A phenylalanine sets the character of this site: it lies in a helix, with acidic side chains to one side and a tyrosine, an aspartate and small residues to the other. It belongs to a protein annotated as the molecular chaperone Hsp90 from Bacillota, and the chain shown may be only one domain of it.

Target sequence: MNKEILNEVVEFTHELLKTPTCCQELKDVANEWLNAIGSENEKVMTEKYVAELKEDIMPIENLIAFADSKAGQDYFGEKTAKDIVVHSKEIQAQGAQYCDCPACAIVEKILKKCGEIK

The binder is a 76-residue minibinder built from four helices.

Starting design: GLSKEEARREVMEMFRAIKEALIARGFKVDIEEHHDTYMSGFKLMKRYGIDVAEFMREYDRENPDMSEEIRRLRAQ

The phenylalanine is target Phe66. In the starting design, binder Phe42 and Tyr38 (helix 2) and Met56 (helix 3) pack against it. Binder Lys43 faces target Glu25, Glu52 and Asp56, while Lys19, Ser67 and Arg74 gather around target Asp74. Structures and outcomes alike are computed, not measured: each effect is a prediction model's judgement of the interface, and no experiment stands behind it.

Problem: What happens when the starting design takes F27W in a loop and E33I, M39L and F42E in helix 2?

Solution: Predicted affinity falls sharply, so the starting design stays the running best. Binder Phe42 packs on target Met58 and Phe66, and Met39 on Asp56 and Met58; Phe27 only grazes Asp74, and Glu33 has no steady contact. The mutant's placement is too uncertain to read new contacts. A likely contributor is F42E, which puts a charge where an oily ring sat.

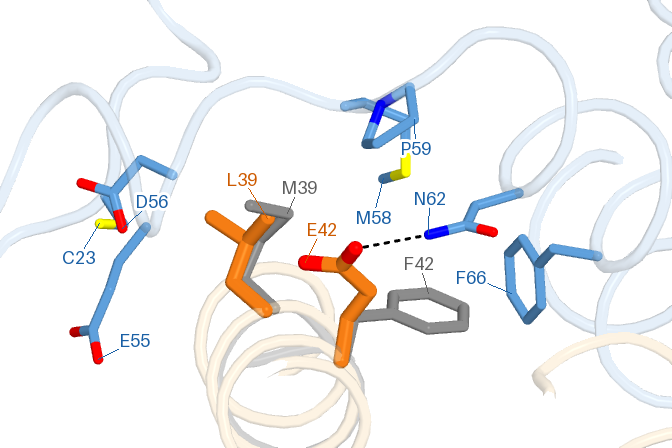
Edits F42E and M39L near target Asp56, Met58 and Phe66, with the old side chain gray, the new one orange and the target's residues blue. Only one of the repeated predictions is pictured each time, with dashes for its possible hydrogen bonds; only those that persist from model to model count as bonds in the text.

Problem: Can helix 2 accept I31M, D36L and K43Y while helix 3 takes M56N?

Solution: This mutant ranks far lower, and the running best is unchanged. Binder Lys43 forms salt bridges with target Glu25, Glu52 and Asp56. Asp36 packs on Cys23 and hydrogen-bonds to the backbone of Gln24, Met56 packs on Phe66 and Ser69, and Ile31 brushes Tyr75. No trustworthy pose replaces these contacts. Tyrosine carries no positive charge to answer the three acids, which probably hurts.

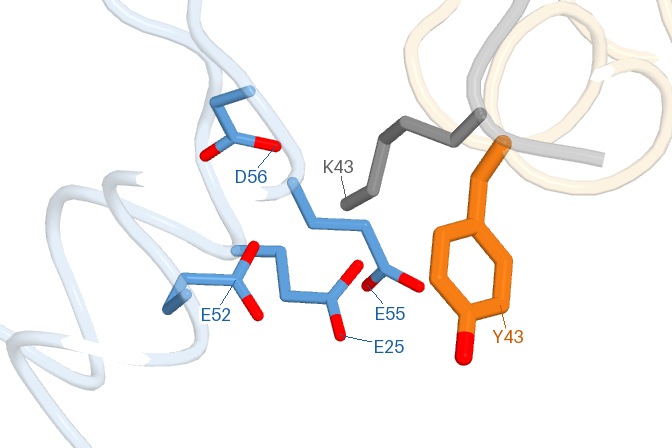
Edit K43Y, laid onto the earlier design's pose, beside target Glu25, Glu52, Glu55 and Asp56.

Problem: What do K19E in helix 1 and E33Y, Y38F and K46R in helix 2 do together?

Solution: The predicted effect is negative, and the edits are dropped. Binder Lys19 gives up a salt bridge with target Asp74, and Glu19 sits there as a like charge. Arg46 keeps its hydrogen bonds to the backbone of Lys54 and Ile57 and its packing on Pro59, but loses the bond to the backbone of Glu55. Phe38 still packs on Phe66 and Tyr75, and position 33 stays without steady contact. The lost bonds may matter, but nothing here separates them.

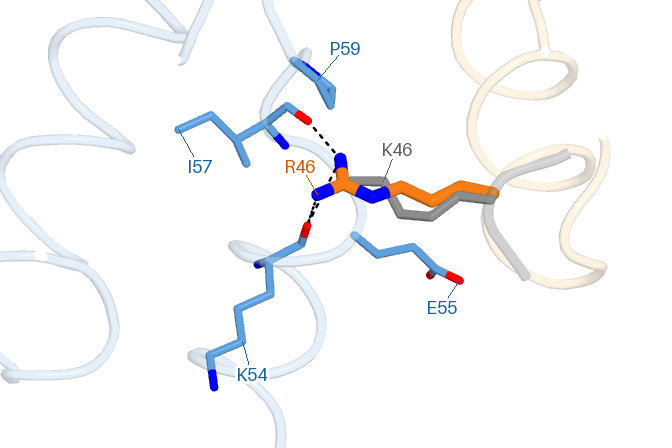
Edit K46R beside target Lys54, Glu55, Ile57 and Pro59.

Problem: Do M39L and F42V in helix 2, A53N in helix 3 and R74E in helix 4 suit the site?

Solution: Predicted binding is much weaker, and the starting design is still the one to beat. Binder Arg74 packs on target Asp74 and hydrogen-bonds to its backbone; Phe42 and Met39 make the contacts described earlier, and Ala53 only grazes Ala65. The new interface cannot be read with confidence. R74E sets an acid near an acid, a plausible but unisolated cost.

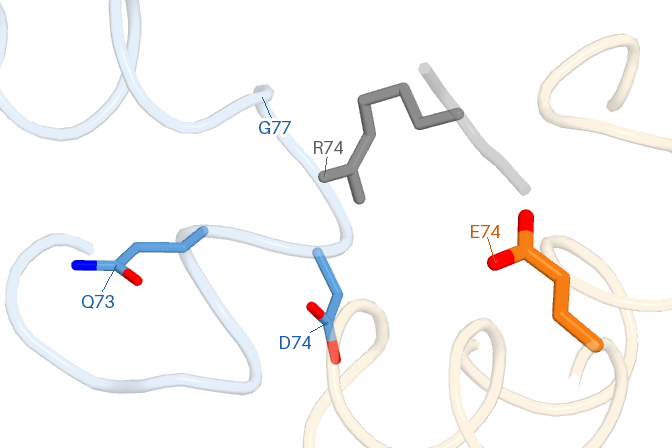
Edit R74E, laid onto the earlier design's pose, near target Gln73, Asp74 and Gly77.

Problem: How does the design respond to E33A and D36G in helix 2 with Y59W and D60N in helix 3?

Solution: It scores far below the running best, which stands. Binder Asp60 packs on target Ser69 and Lys70 and hydrogen-bonds to the backbone of Lys70 and Ala71, next to Tyr59, which packs on Ala71. The mutant has no dependable pose. D60N removes a negative charge beside Lys70, and D36G removes the side chain that reaches Cys23 and Gln24; either could contribute.

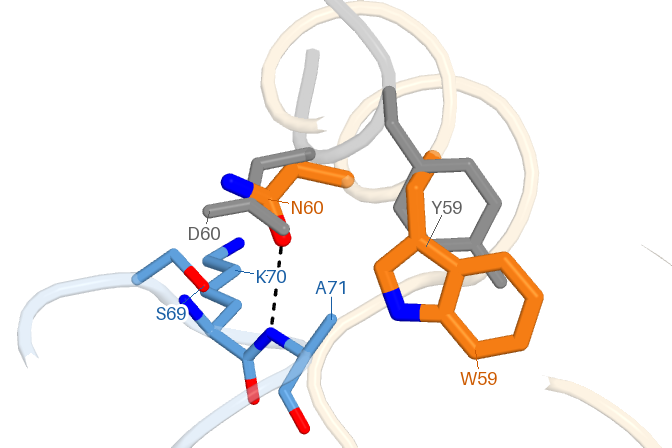
Edits D60N and Y59W beside target Ser69, Lys70 and Ala71.

Problem: What follows from K19H in helix 1, I31P in helix 2, M56F in helix 3 and S67H in helix 4?

Solution: Predicted affinity rises, and all four edits carry forward. Binder His19 swaps the salt bridge for packing on target Ala71, Asp74 and Tyr75 and a hydrogen bond to the backbone of Ala71. Phe56 keeps Phe66 and Ser69 and adds Ala71. His67 keeps its hydrogen bond to Asp74 and now packs on it and on Lys70. Pro31 has no steady contact, and Lys46 loses some of its own. Larger aromatic side chains covering more of the target are a plausible reason, though no single edit can claim the gain.

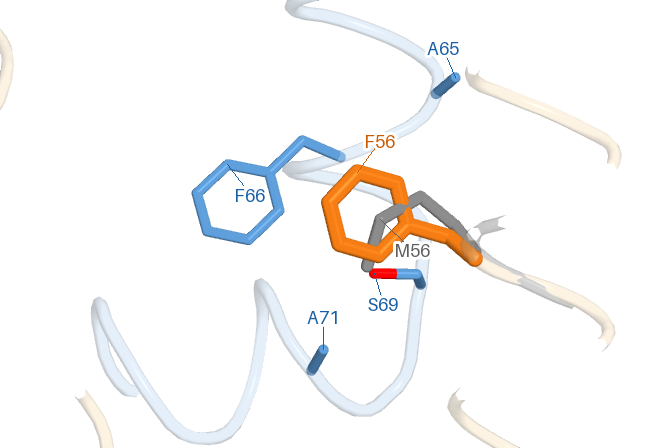
Edit M56F beside target Ala65, Phe66, Ser69 and Ala71.

Problem: Starting from that new running best, what do E5A in helix 1, F27G and D51S in loops, and Y38A in helix 2 bring?

Solution: The mutant ranks higher and becomes the running best, with all four edits kept. Binder Tyr38 packs on target Phe66, Tyr75 and Phe76; Ala38 holds only Tyr75. The other three positions touch nothing steadily before or after. Elsewhere, the backbone of Pro31 gains a hydrogen bond to Tyr75, and His19 now bonds to Asp74 instead of the backbone of Ala71. The contacts do not clearly explain the gain.

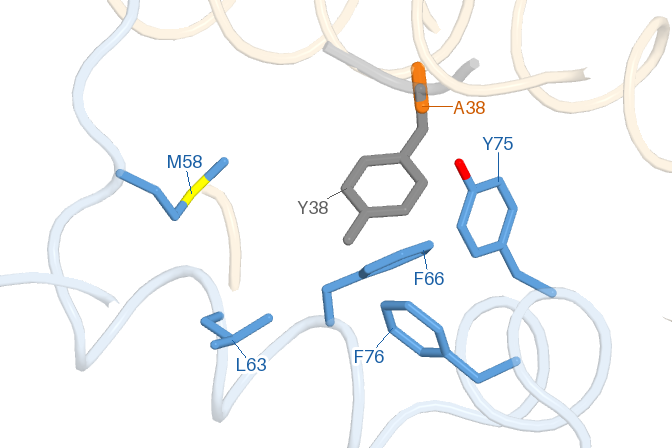
Edit Y38A near target Phe66, Tyr75 and Phe76.

Problem: Can F42Y and R47K in helix 2 join F56W and D60E in helix 3?

Solution: Predicted affinity drops a long way, and the running best holds. Binder Tyr42 keeps target Met58 but loses Phe66, and Lys47 loses the salt bridge that Arg47 makes with Glu55. Trp56 retains every contact of Phe56. Glu60 gains a salt bridge with Lys70 but gives up the hydrogen bonds to the backbone of Lys70 and Ala71. Keeping the charge at position 60 evidently does not rescue this combination.

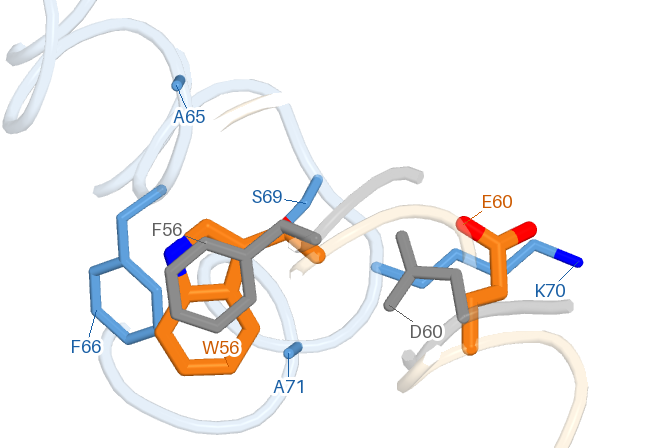
Edits F56W and D60E beside target Phe66, Ser69, Lys70 and Ala71.

Problem: What is the effect of L22F in helix 1, V52L and F56M in helix 3, and R74K in helix 4?

Solution: This one scores below the running best and is set aside. Binder Phe22 packs on target Tyr75, and Leu52 adds Ala65 and Phe66 to its contact with Asn62. Against that, Met56 loses Ala71, and Lys74 drops the hydrogen bond to the backbone of Asp74. Contacts are both won and lost, and they do not settle why the mutant ranks lower.

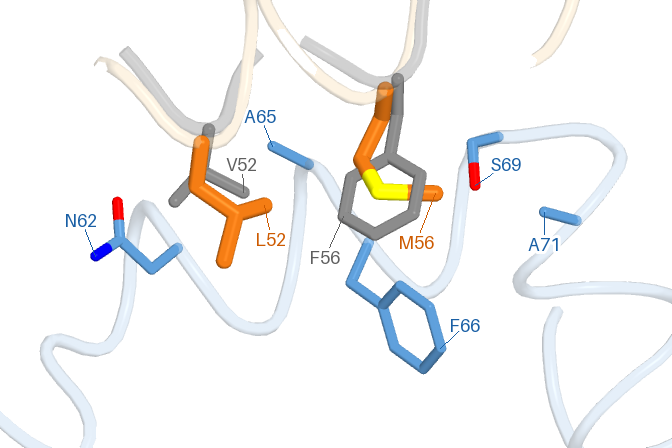
Edits F56M and V52L around target Asn62, Ala65, Phe66 and Ala71.

Problem: Would H19R in helix 1, P31M and M39E in helix 2, and V52H in helix 3 serve better?

Solution: Predicted binding is weaker, so nothing is carried over. Binder Arg19 forms a salt bridge with target Asp74 in place of the histidine's hydrogen bond and packing. Met31 packs on Tyr75 and Phe76 but loses the backbone hydrogen bond to Tyr75, and His52 still packs on Asn62. Glu39 loses contact with Asp56, perhaps because the two like charges repel.

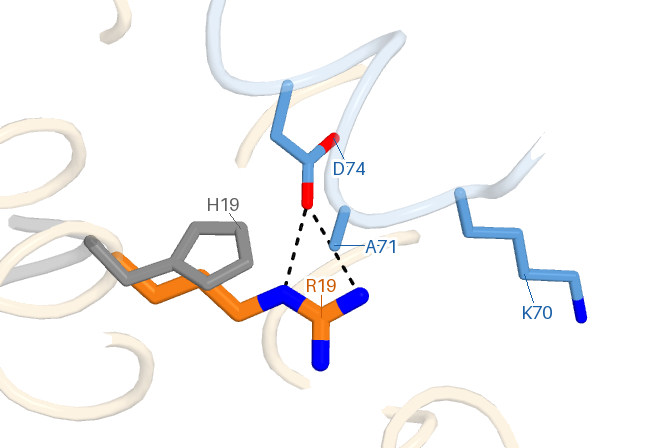
Edit H19R near target Lys70, Ala71 and Asp74.

Problem: How much changes with L22M in helix 1, P31A in helix 2, F56V in helix 3 and R74A in helix 4?

Solution: Hardly anything: the mutant ranks level with the running best, which stays in place. Binder Ala31 keeps both the packing and the backbone hydrogen bond to target Tyr75. Met22 packs on Asp74 and Tyr75, which Leu22 merely grazes. Val56 keeps Phe66 and Ser69 but not Ala71, and Ala74 touches nothing steadily. As a set, the smaller side chains seem tolerated, though gains and losses may offset one another.

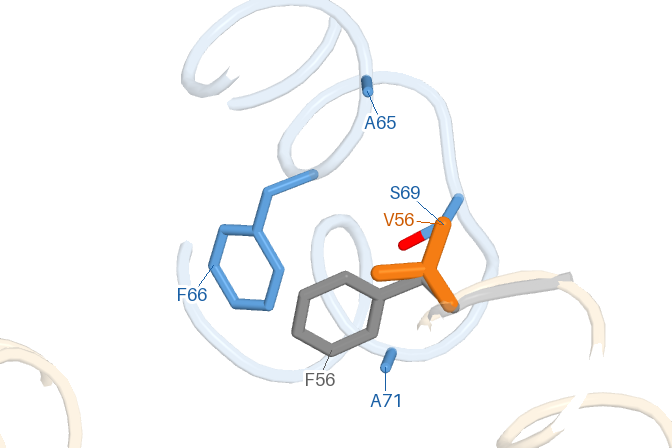
Edit F56V beside target Phe66, Ser69 and Ala71.

Problem: Do H19E and E20R in helix 1, D30T in a loop and M66L in helix 4 shift the balance?

Solution: The predicted effect is neutral, and the running best is retained. Binder Glu19 packs on target Asp74 despite the like charge, but loses the histidine's hydrogen bond and its contact with Ala71. Positions 20 and 30 have no steady contact in either version, and Leu66 loses a faint touch on Asp74. An acid at position 19 is therefore not decisive by itself, unless another edit compensates.

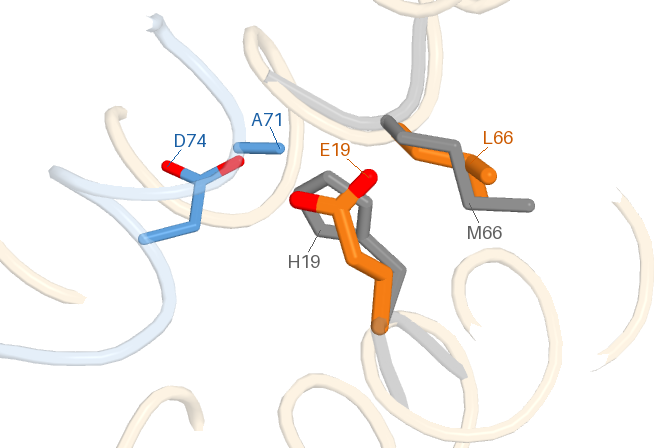
Edits H19E and M66L near target Ala71 and Asp74.

Problem: Can helix 2 take D36E, F42Q, K46A and R47W all at once?

Solution: It ranks lower, and the edits go no further. Binder Lys46 packs on target Glu55 and hydrogen-bonds to the backbone of Lys54, Glu55 and Ile57; Ala46 reaches none of them. Gln42 keeps Met58 but loses Phe66, Trp47 gives up the salt bridge with Glu55, and Glu36 no longer packs on Cys23. Alanine's short, nonpolar side chain cannot replace the lysine's hydrogen bonds, a probable part of the loss.

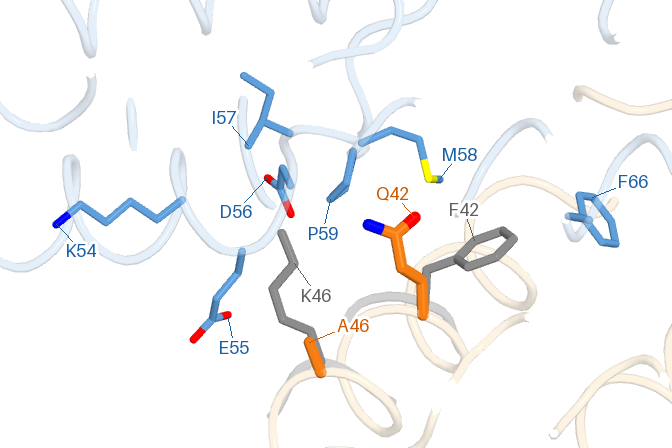
Edits F42Q and K46A near target Lys54, Glu55, Ile57, Met58 and Phe66.

Problem: What becomes of the interface with P31K and R47L in helix 2, F56V in helix 3 and R74W in helix 4?

Solution: Predicted affinity falls steeply, leaving the running best where it was. Binder Lys31 loses both contacts with target Tyr75, and Leu47 leaves Glu55 without its salt bridge. Val56 again keeps Phe66 and Ser69 without Ala71. Trp74 packs on Asp74 and Gly77 but forfeits the hydrogen bond to the backbone of Asp74. Leucine has no charge to pair with Glu55, which may explain part of the drop.

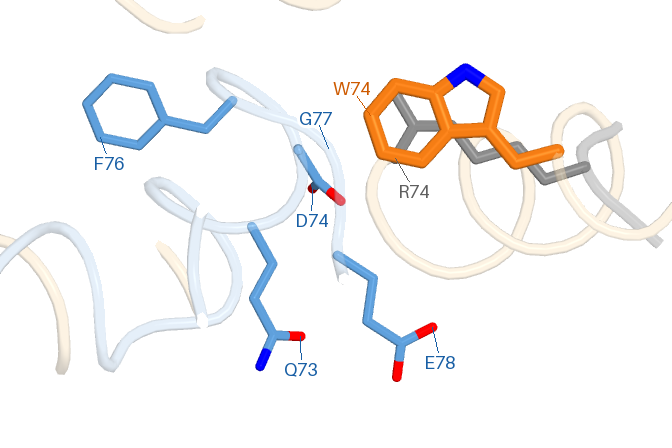
Edit R74W near target Gln73, Asp74 and Gly77.

Problem: Is there room for L22Y in helix 1, A38G and R47Y in helix 2, and D60K in helix 3?

Solution: The mutant scores far below the running best, which remains. Binder Ala38 packs on target Tyr75, Arg47 pairs with Glu55, and Asp60 packs on Lys70 and hydrogen-bonds to the backbone of Lys70 and Ala71. No reliable pose shows what follows them. D60K sets a positive charge beside Lys70, so repulsion is one likely cost.

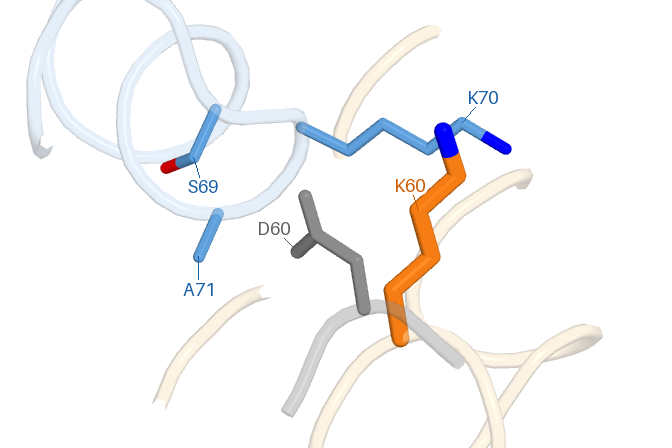
Edit D60K, laid onto the earlier design's pose, beside target Ser69, Lys70 and Ala71.

Problem: Do D36Y, K43R and K46H in helix 2 work alongside F56R in helix 3?

Solution: Predicted binding is far weaker, and the running best survives. Its Lys43 pairs with target Glu25, Glu52 and Asp56, its Lys46 bonds to the backbone nearby, its Asp36 packs on Cys23, and its Phe56 packs on Phe66, Ser69 and Ala71. The mutant's own contacts cannot be trusted. K43R preserves the charge, so the likelier trouble includes F56R, which places a charge among mostly nonpolar contacts.

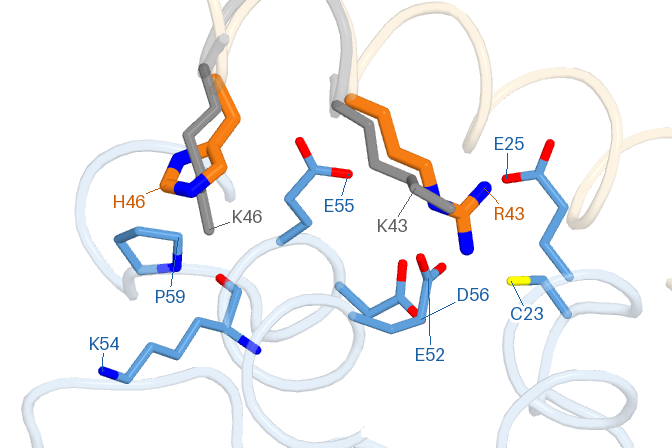
Edits K43R and K46H, laid onto the earlier design's pose, near target Glu25, Glu52, Glu55 and Asp56.

Problem: What do H19V in helix 1, E32W and F42L in helix 2, and D60Y in helix 3 change?

Solution: The predicted effect is strongly negative, and the edits are discarded. Binder Val19 touches nothing steadily, since a nonpolar side chain cannot replace the histidine's hydrogen bond to target Asp74. Leu42 keeps Met58 but loses Phe66. Tyr60 packs on Lys70 and Ala71 and bonds to Asp74, yet loses the hydrogen bonds to the backbone of Lys70 and Ala71. Trp32 barely reaches Pro20 and Thr21, and Pro31 loses Tyr75. The losses fit the drop, but their shares are unknown.

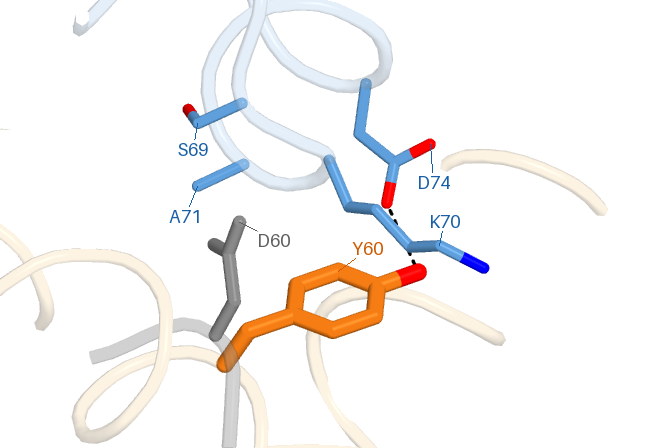
Edit D60Y near target Lys70, Ala71 and Asp74.

The best design overall is therefore the one carrying K19H, I31P, M56F and S67H, then E5A, F27G, Y38A and D51S. It ranks far above the starting design, by prediction.

Final design: GLSKAEARREVMEMFRAIHEALIARGGKVDPEEHHDTAMSGFKLMKRYGISVAEFFREYDRENPDMHEEIRRLRAQ

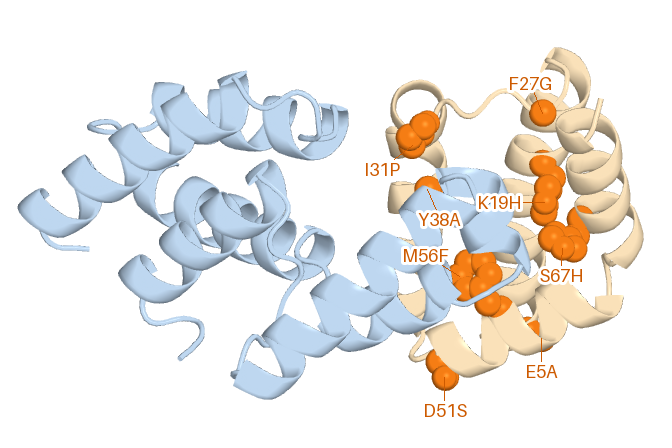
The whole final complex, target pale blue and binder pale orange, with the side chains that differ from the start as orange spheres.

What does this target want from a binder? The predictions favor keeping a phenylalanine at binder position 42, over target Met58 and Phe66: Glu, Val, Tyr, Gln and Leu all appear only in lower-ranked mutants. They also favor lysine at 43 for the acidic cluster, lysine at 46 for the nearby backbone, arginine at 47 for Glu55, and aspartate at 60 for Lys70 and the backbone beside it. Every replacement tried at these positions sits in a losing set, though always with other edits.

Around Phe66 and Ala71, position 56 suits an oily side chain. Phenylalanine is in the best design, and valine appears once in a level mutant and once in a much weaker one. Near Tyr75, a small residue at 38 and proline or alanine at 31 look suitable, while lysine at 31 loses the contact. Near Asp74, histidines at 19 and 67 belong to the favored set. Position 19 tolerates glutamate in one combination, and Arg74 may be dispensable, since alanine there ranks level in company.

What to avoid, then, is charge in the Phe66 pocket, loss of the positive side chains facing the acids, and a positive charge at 60. Because edits always come in groups, these are leanings, and testing them singly is the natural next step.